# Fitting a nanobody to YoeB

How does a binder hold a surface where aromatic rings lie among polar and charged side chains, with helices beside a strand edge? This is the problem posed by a site on the putative bacterial mRNA interferase YoeB. Every structure and binding outcome here is a computational prediction, not a measurement.

Target: MKARFSALAWEDYEYWQQTDHKILRRINDLIADIQKHPTQGIGRPLPLREKLAGCWVRRISAEHRLVYCEMGGEVVLLQLRQHYRKPDHSTE

Starting nanobody: QVQLVESGGGLVQAGGSLRLSCGASGTSVSDVNVGWYRQASGKQRELVASILVNGATIYADSVKGRFTISRDNAKNTVYLQMNSLKPEDTAVYYCKASKITDSRTLDYWGQGTQVTVSS

A model of the two together, with the target as the first chain:
Amino acid sequence: MKARFSALAWEDYEYWQQTDHKILRRINDLIADIQKHPTQGIGRPLPLREKLAGCWVRRISAEHRLVYCEMGGEVVLLQLRQHYRKPDHSTE
Amino acid sequence: QVQLVESGGGLVQAGGSLRLSCGASGTSVSDVNVGWYRQASGKQRELVASILVNGATIYADSVKGRFTISRDNAKNTVYLQMNSLKPEDTAVYYCKASKITDSRTLDYWGQGTQVTVSS
């Protein structure tokens, strides 16, 4: 399944490139696993509910989560840092 | 010794198309994140599009829907298909490869290829 980054998720990705390469590798592993099986696998995938149906969270570490949605046959990465934030408030 | 060679730049009229190629040697394009950046005269270099090892992509808002990044592992080449070109797309386009390890990121840049879009 194809994956793409939102602007906020890309900002988080670049943060990890500069900050912690072990976390960045973990993120890369999670993305690859999501592309193979979006709702199962590593990082203890949990579905989000209600208005976020179709979105999921996986654990990067104790402090950080990977948030993503399946939209139009692809995976959209929304956030790669901290716990859930509102992705639609991202500005570039 | 990783080397990147861009090609496919040139002069094109607005509304036209170009395909840029980034040929790699010394690494497989499947082992590195590969991105296209551009720098217009007097401006900062900016991300245009990137494709990661896992195939995930990012596009700058200014090119979404017009540009497509793709990877051909057999030819060891990353492409940028640029459609509906505008004068604002005029810049030198650079290919960048990034190898990410536990301890560091290793960045490699190509020489750049000029894209000029006339109105």

Numbering is sequential along each chain, without an antibody scheme. At the start, the binder's CDR2 loop pairs its backbone with target Ala3 and Phe5 and rests against Trp10 and Tyr13, while CDR3 reaches target Leu24 and Arg25. Each candidate is made from and compared with the best design so far, called the reference.

## 1. N33L

After the N33L mutation, does predicted binding go down?

Yes, it goes down. Binder Asn33 in CDR1 hydrogen-bonds to target Tyr13, whereas the leucine candidate cannot be placed reliably. Leucine's somewhat bulkier, forked end may fit poorly here. Asn33 stays.

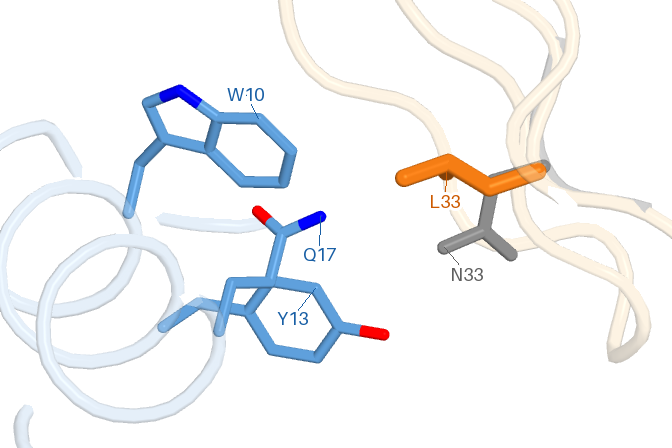
N33L overlaid on the earlier pose, with the old side chain gray, the new one orange, and target Trp10, Tyr13 and Gln17 blue. Throughout, dashed lines are the polar contacts of just the one model drawn; a bond that most other predictions lack is treated as absent in the text.

## 2. G55L

Is the G55L candidate likely to gain or lose affinity?

It is predicted to lose affinity. Binder Gly55 in CDR2 only grazes target Ala3 and Gln35, and leucine leaves the binding geometry uncertain. The loop may need the backbone freedom of glycine, which is retained.

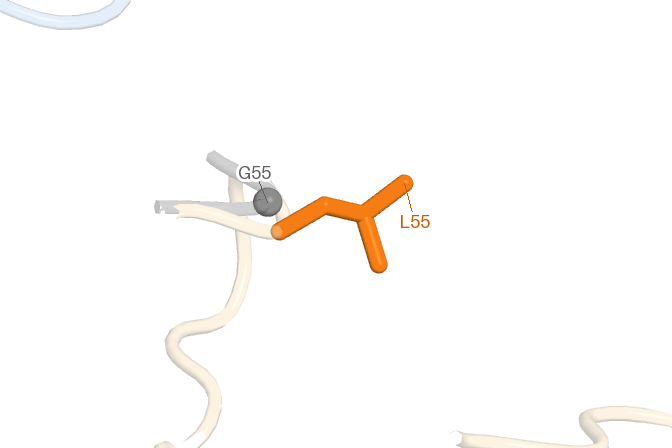
G55L, with no target residue near enough to draw.

## 3. R104M

Would the nanobody bind better or worse after R104M?

Neither: predicted binding is similar. Arginine and methionine at this CDR3 position both just brush target His21, so the charge seems to contribute little. The reference is unchanged.

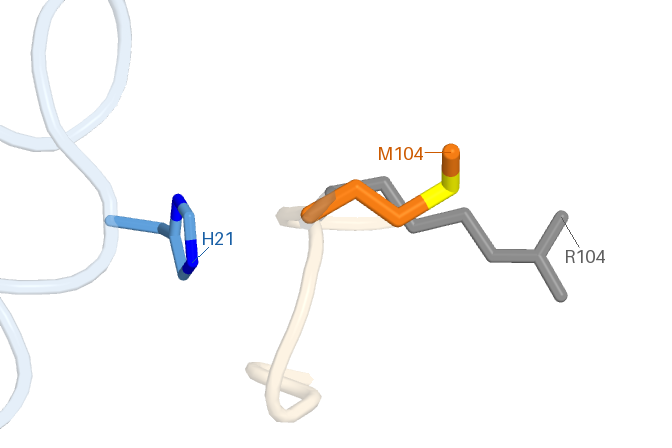
R104M beside target His21.

## 4. N54T

Would N54T be preferred over the reference for engaging the target?

Yes, it is predicted to bind better. Binder Asn54 in CDR2 lies against target Ile31 and Ala32, while threonine meets Asn28 and Ile31 and keeps the backbone hydrogen bond to Gln35. Its compact, branched shape may suit the helix surface. N54T is carried forward.

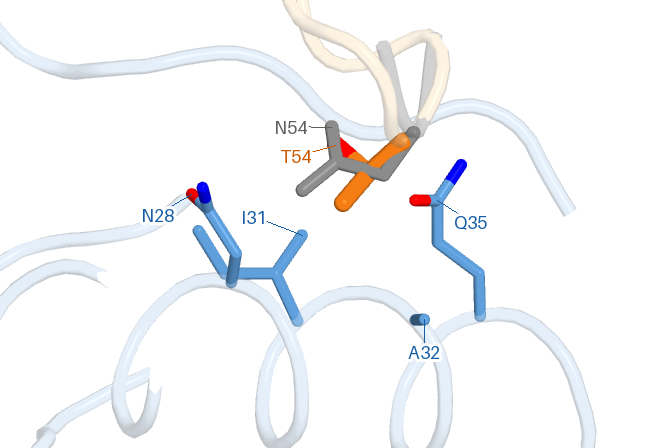
N54T among target Asn28, Ile31, Ala32 and Gln35.

## 5. S103L

Relative to the reference, would S103L be expected to raise or lower binding?

Lower it, most likely. Binder Ser103 in CDR3 makes a backbone hydrogen bond to target His21, and with leucine no dependable complex emerges. A greasy side chain may be unwelcome at what could be a water-exposed edge. Ser103 stays.

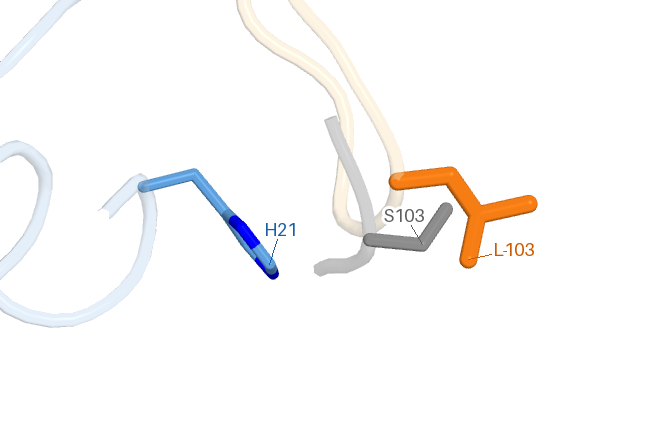
S103L beside target His21.

## 6. I58L

If a candidate differs from the reference only by I58L, how does its affinity compare?

Its predicted affinity is far lower. Binder Ile58 in CDR2 sits against target Phe5 and Trp10, but the leucine version finds no convincing placement. Since the two residues are isomers, shape probably matters more than hydrophobicity alone. The mutation is dropped.

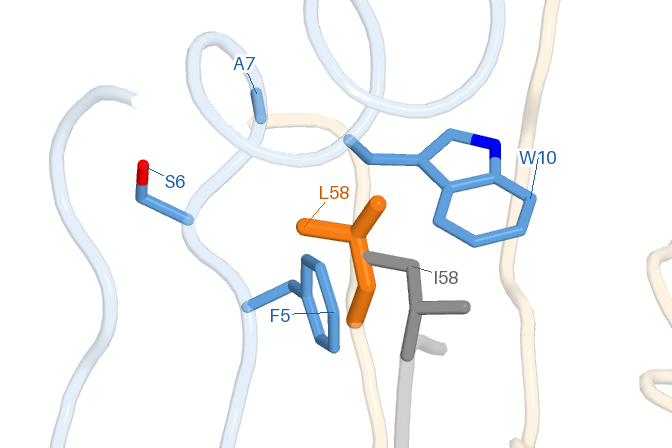
I58L with target Phe5, Ser6, Ala7 and Trp10.

## 7. A56W

Does predicted binding fall after the A56W mutation?

Yes, sharply. Binder Ala56 nestles against target Ala3 and Phe5, right beside the backbone pairing. Tryptophan leaves the complex unresolved, plausibly because its large ring forces the strands apart. Ala56 stays.

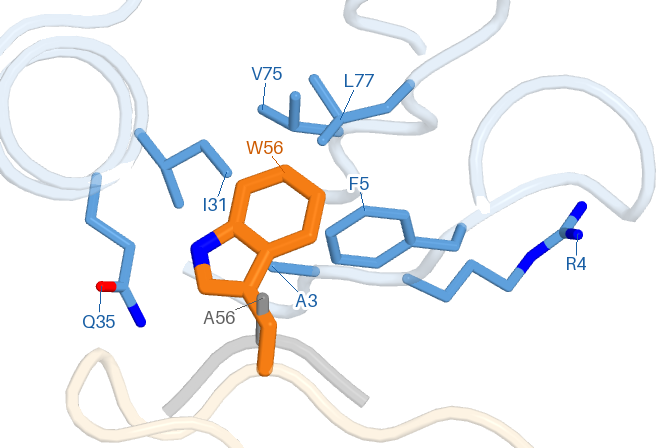
A56W with nearby target residues, including Ala3, Phe5, Ile31 and Gln35.

## 8. I100K

Should the I100K candidate gain or lose affinity?

It is expected to lose a great deal. Binder Ile100 in CDR3 makes a hydrophobic contact with target Leu24, and the lysine candidate has no trustworthy bound arrangement. Lysine probably weakens that contact while bringing positive charge near target Arg25. Ile100 is kept.

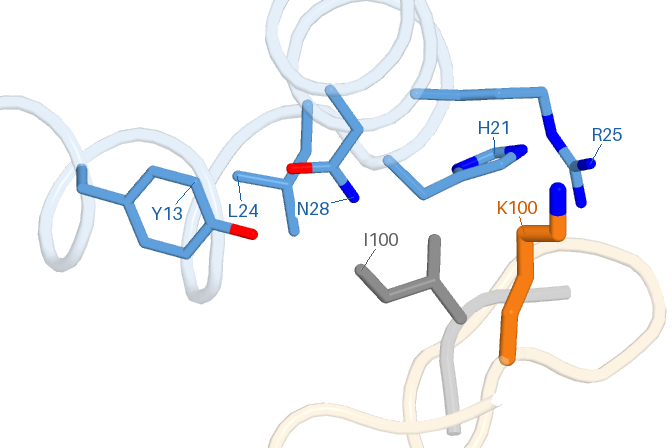
I100K overlaid on the earlier pose, near target His21, Leu24, Arg25 and Asn28.

## 9. N33V

Is binding better or worse after N33V?

Neither, as it is predicted to be similar. Valine trades the hydrogen bond to target Tyr13 for packing against it. Binder Thr54 meanwhile gains a hydrogen bond to target Gln35 and loses contact with Asn28. Set beside N33L, this suggests that compactness matters more here than polarity. The reference keeps Asn33.

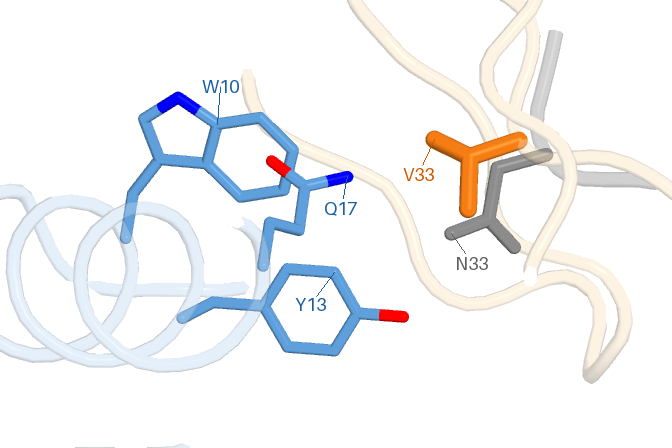
N33V with target Trp10, Tyr13 and Gln17.

## 10. S50D

Would the S50D candidate be preferred over the reference?

No, the reference is predicted to bind far better. Binder Ser50 in CDR2 lightly touches target Trp10, and aspartate leaves the nanobody's placement in doubt. Burying a negative charge beside that ring is probably costly. Ser50 stays.

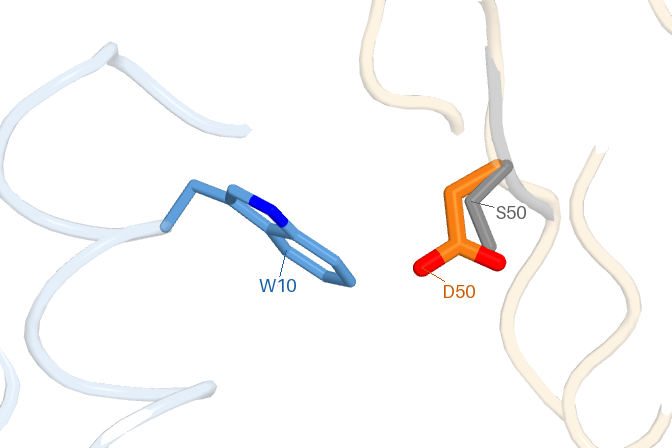
S50D overlaid on the earlier pose, beside target Trp10.

## 11. T105V

Would T105V be expected to raise or lower binding?

Raise it, most likely by a large margin. Binder Thr105 in CDR3 only skims target Gln17 and Leu24, whereas valine settles against Gln17 and His21. Binder Thr54 also gains a hydrogen bond to target Gln35. Replacing a hydroxyl with a methyl preserves shape and may make burial easier. T105V joins the reference.

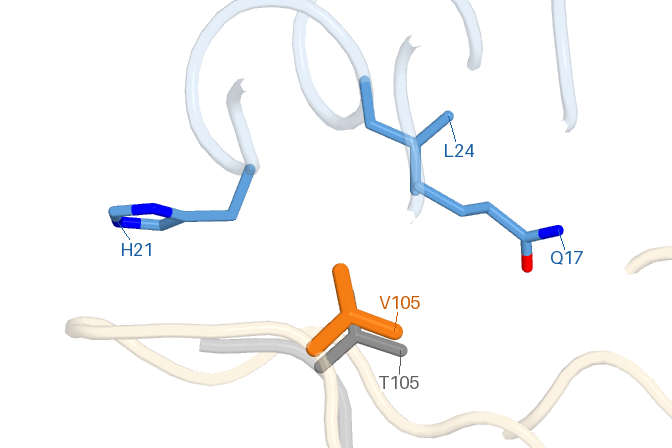
T105V with target Gln17, His21 and Leu24.

## 12. I58F

Imagine the reference with only I58F changed: how would its affinity compare?

Its predicted affinity is higher. Like isoleucine, binder Phe58 lies against target Phe5 and Trp10, so the contact partners alone do not explain the gain. A flat ring may match this aromatic patch better than either isoleucine or leucine. I58F is carried forward.

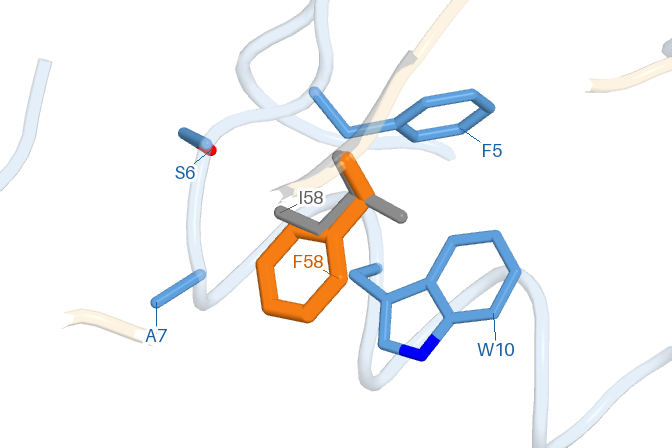
I58F with target Phe5, Ser6, Ala7 and Trp10.

## 13. D107N

After the D107N mutation, does predicted binding drop?

No, it stays level. Neither aspartate nor asparagine at this CDR3 position keeps a lasting contact with the target, which may be why removing the charge matters little. Asp107 stays.

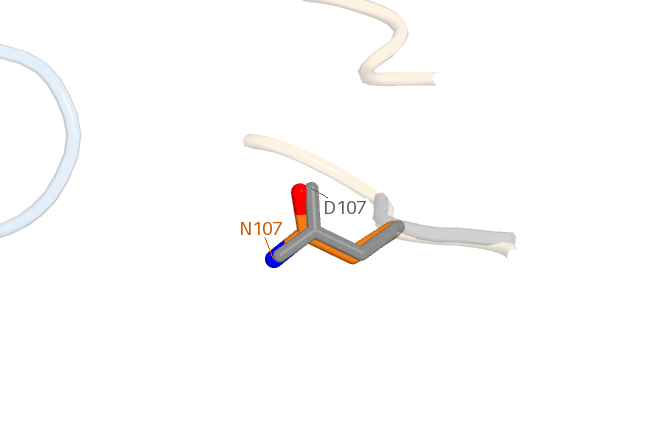
D107N, with no target residue near enough to draw.

## 14. L52V

Is L52V likely to gain or lose affinity for the target?

It is predicted to gain affinity. Binder Val52 in CDR2 keeps leucine's contacts with target Phe5, Trp10 and Tyr13. Binder Asn33 now also presses against target Tyr13 and hydrogen-bonds to Gln17, and binder Val53 reaches target Asn28. The shorter side chain may let its neighbors draw closer. L52V joins the reference.

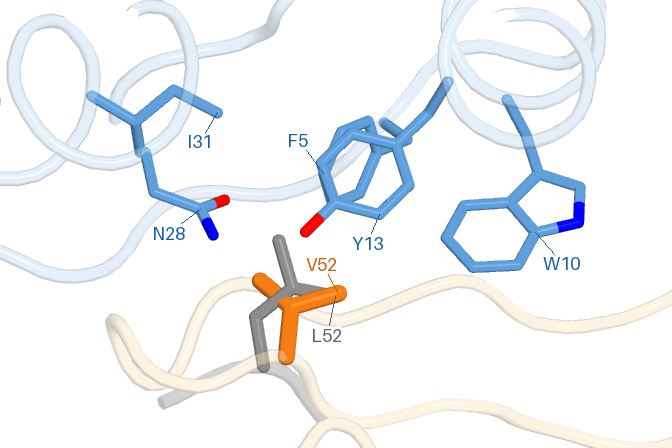
L52V among target Phe5, Trp10, Tyr13, Asn28 and Ile31.

## 15. T54L

Would the nanobody bind better or worse after T54L?

Much worse, by prediction. Binder Thr54 fits against target Asn28, Ile31 and Ala32 and bonds to Gln35 through backbone and side chain. With leucine, no reliable binding mode appears. Bulkier than threonine or asparagine and lacking their polar groups, it may crowd the helix. Thr54 stays.

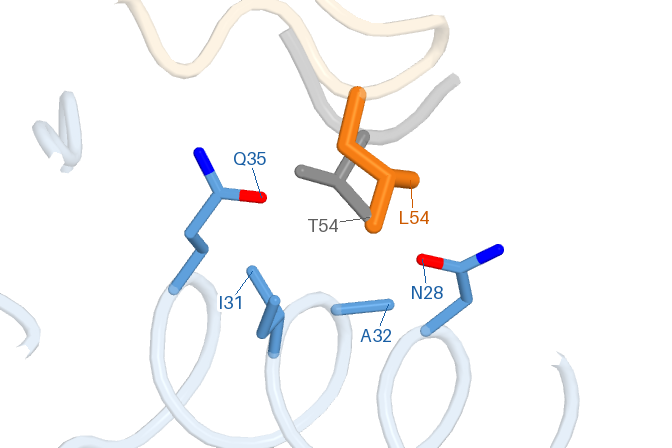
T54L among target Asn28, Ile31, Ala32 and Gln35.

## 16. N33F

For engaging the target, would N33F be preferred over the reference?

No, modelled binding strongly favors the reference. Binder Asn33 hydrogen-bonds to target Tyr13 and Gln17 and leans on Tyr13, while phenylalanine merely grazes Gln17. Binder Asp102 gains a salt bridge to target Arg25 but loses its backbone hydrogen bond to His21. The ring seems too large and may shift the interface. Asn33 stays.

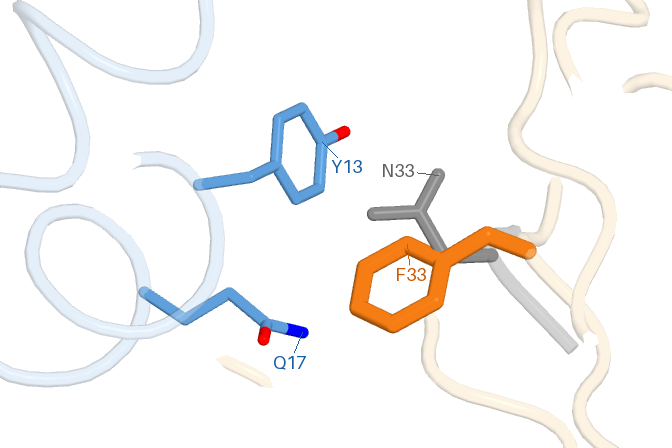
N33F with target Tyr13 and Gln17.

## 17. S103Q

Relative to the reference, should S103Q raise or lower binding?

Neither, as binding is expected to hold. Binder Ser103's backbone hydrogen bond to target His21 gives way to a glancing contact. Since glutamine is tolerated and leucine fares worse, polarity may matter more here than size. The reference is unchanged.

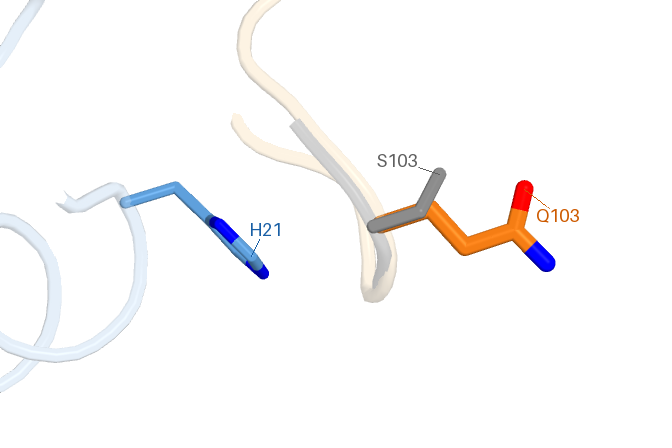
S103Q beside target His21.

## Which design comes out best?

The best design carries L52V, N54T, I58F and T105V. It is predicted to bind far better than the start, and its interface is modelled with confidence.

Final nanobody: QVQLVESGGGLVQAGGSLRLSCGASGTSVSDVNVGWYRQASGKQRELVASIVVTGATFYADSVKGRFTISRDNAKNTVYLQMNSLKPEDTAVYYCKASKITDSRVLDYWGQGTQVTVSS

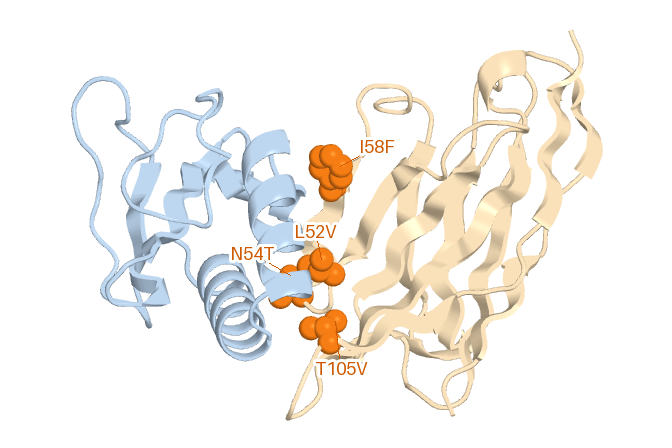
The whole final complex, with the target pale blue, the binder pale orange and side chains that differ from the start as orange spheres.

## What does this target want from a binder?

The predictions favor a closely fitted CDR2. Binder Thr57 pairs its backbone with target Ala3 and Phe5, with small Gly55 and Ala56 alongside. Compact Val52 and aromatic Phe58 cover target Phe5 and Trp10, and binder Leu47 and Ser50 also meet that tryptophan. At binder position 54, small, polar threonine suits the target helix from Asn28 to Gln35.

In CDR1, they favor a compact residue at position 33, where asparagine bonds to target Tyr13 and Gln17. In CDR3, they favor hydrophobic Ile100 against target Leu24 and Arg25, and Val105 against target Gln17 and His21. Between these, binder residues 101 to 103 make backbone hydrogen bonds to target Arg25 or His21, while the charges at binder positions 104 and 107 each appear dispensable.

On the binder, the predictions argue against bulky side chains at 33, 54, 55 and 56, leucine at 58 or 103, aspartate at 50 and lysine at 100. Added hydrophobic surface appears to help only where its shape fits.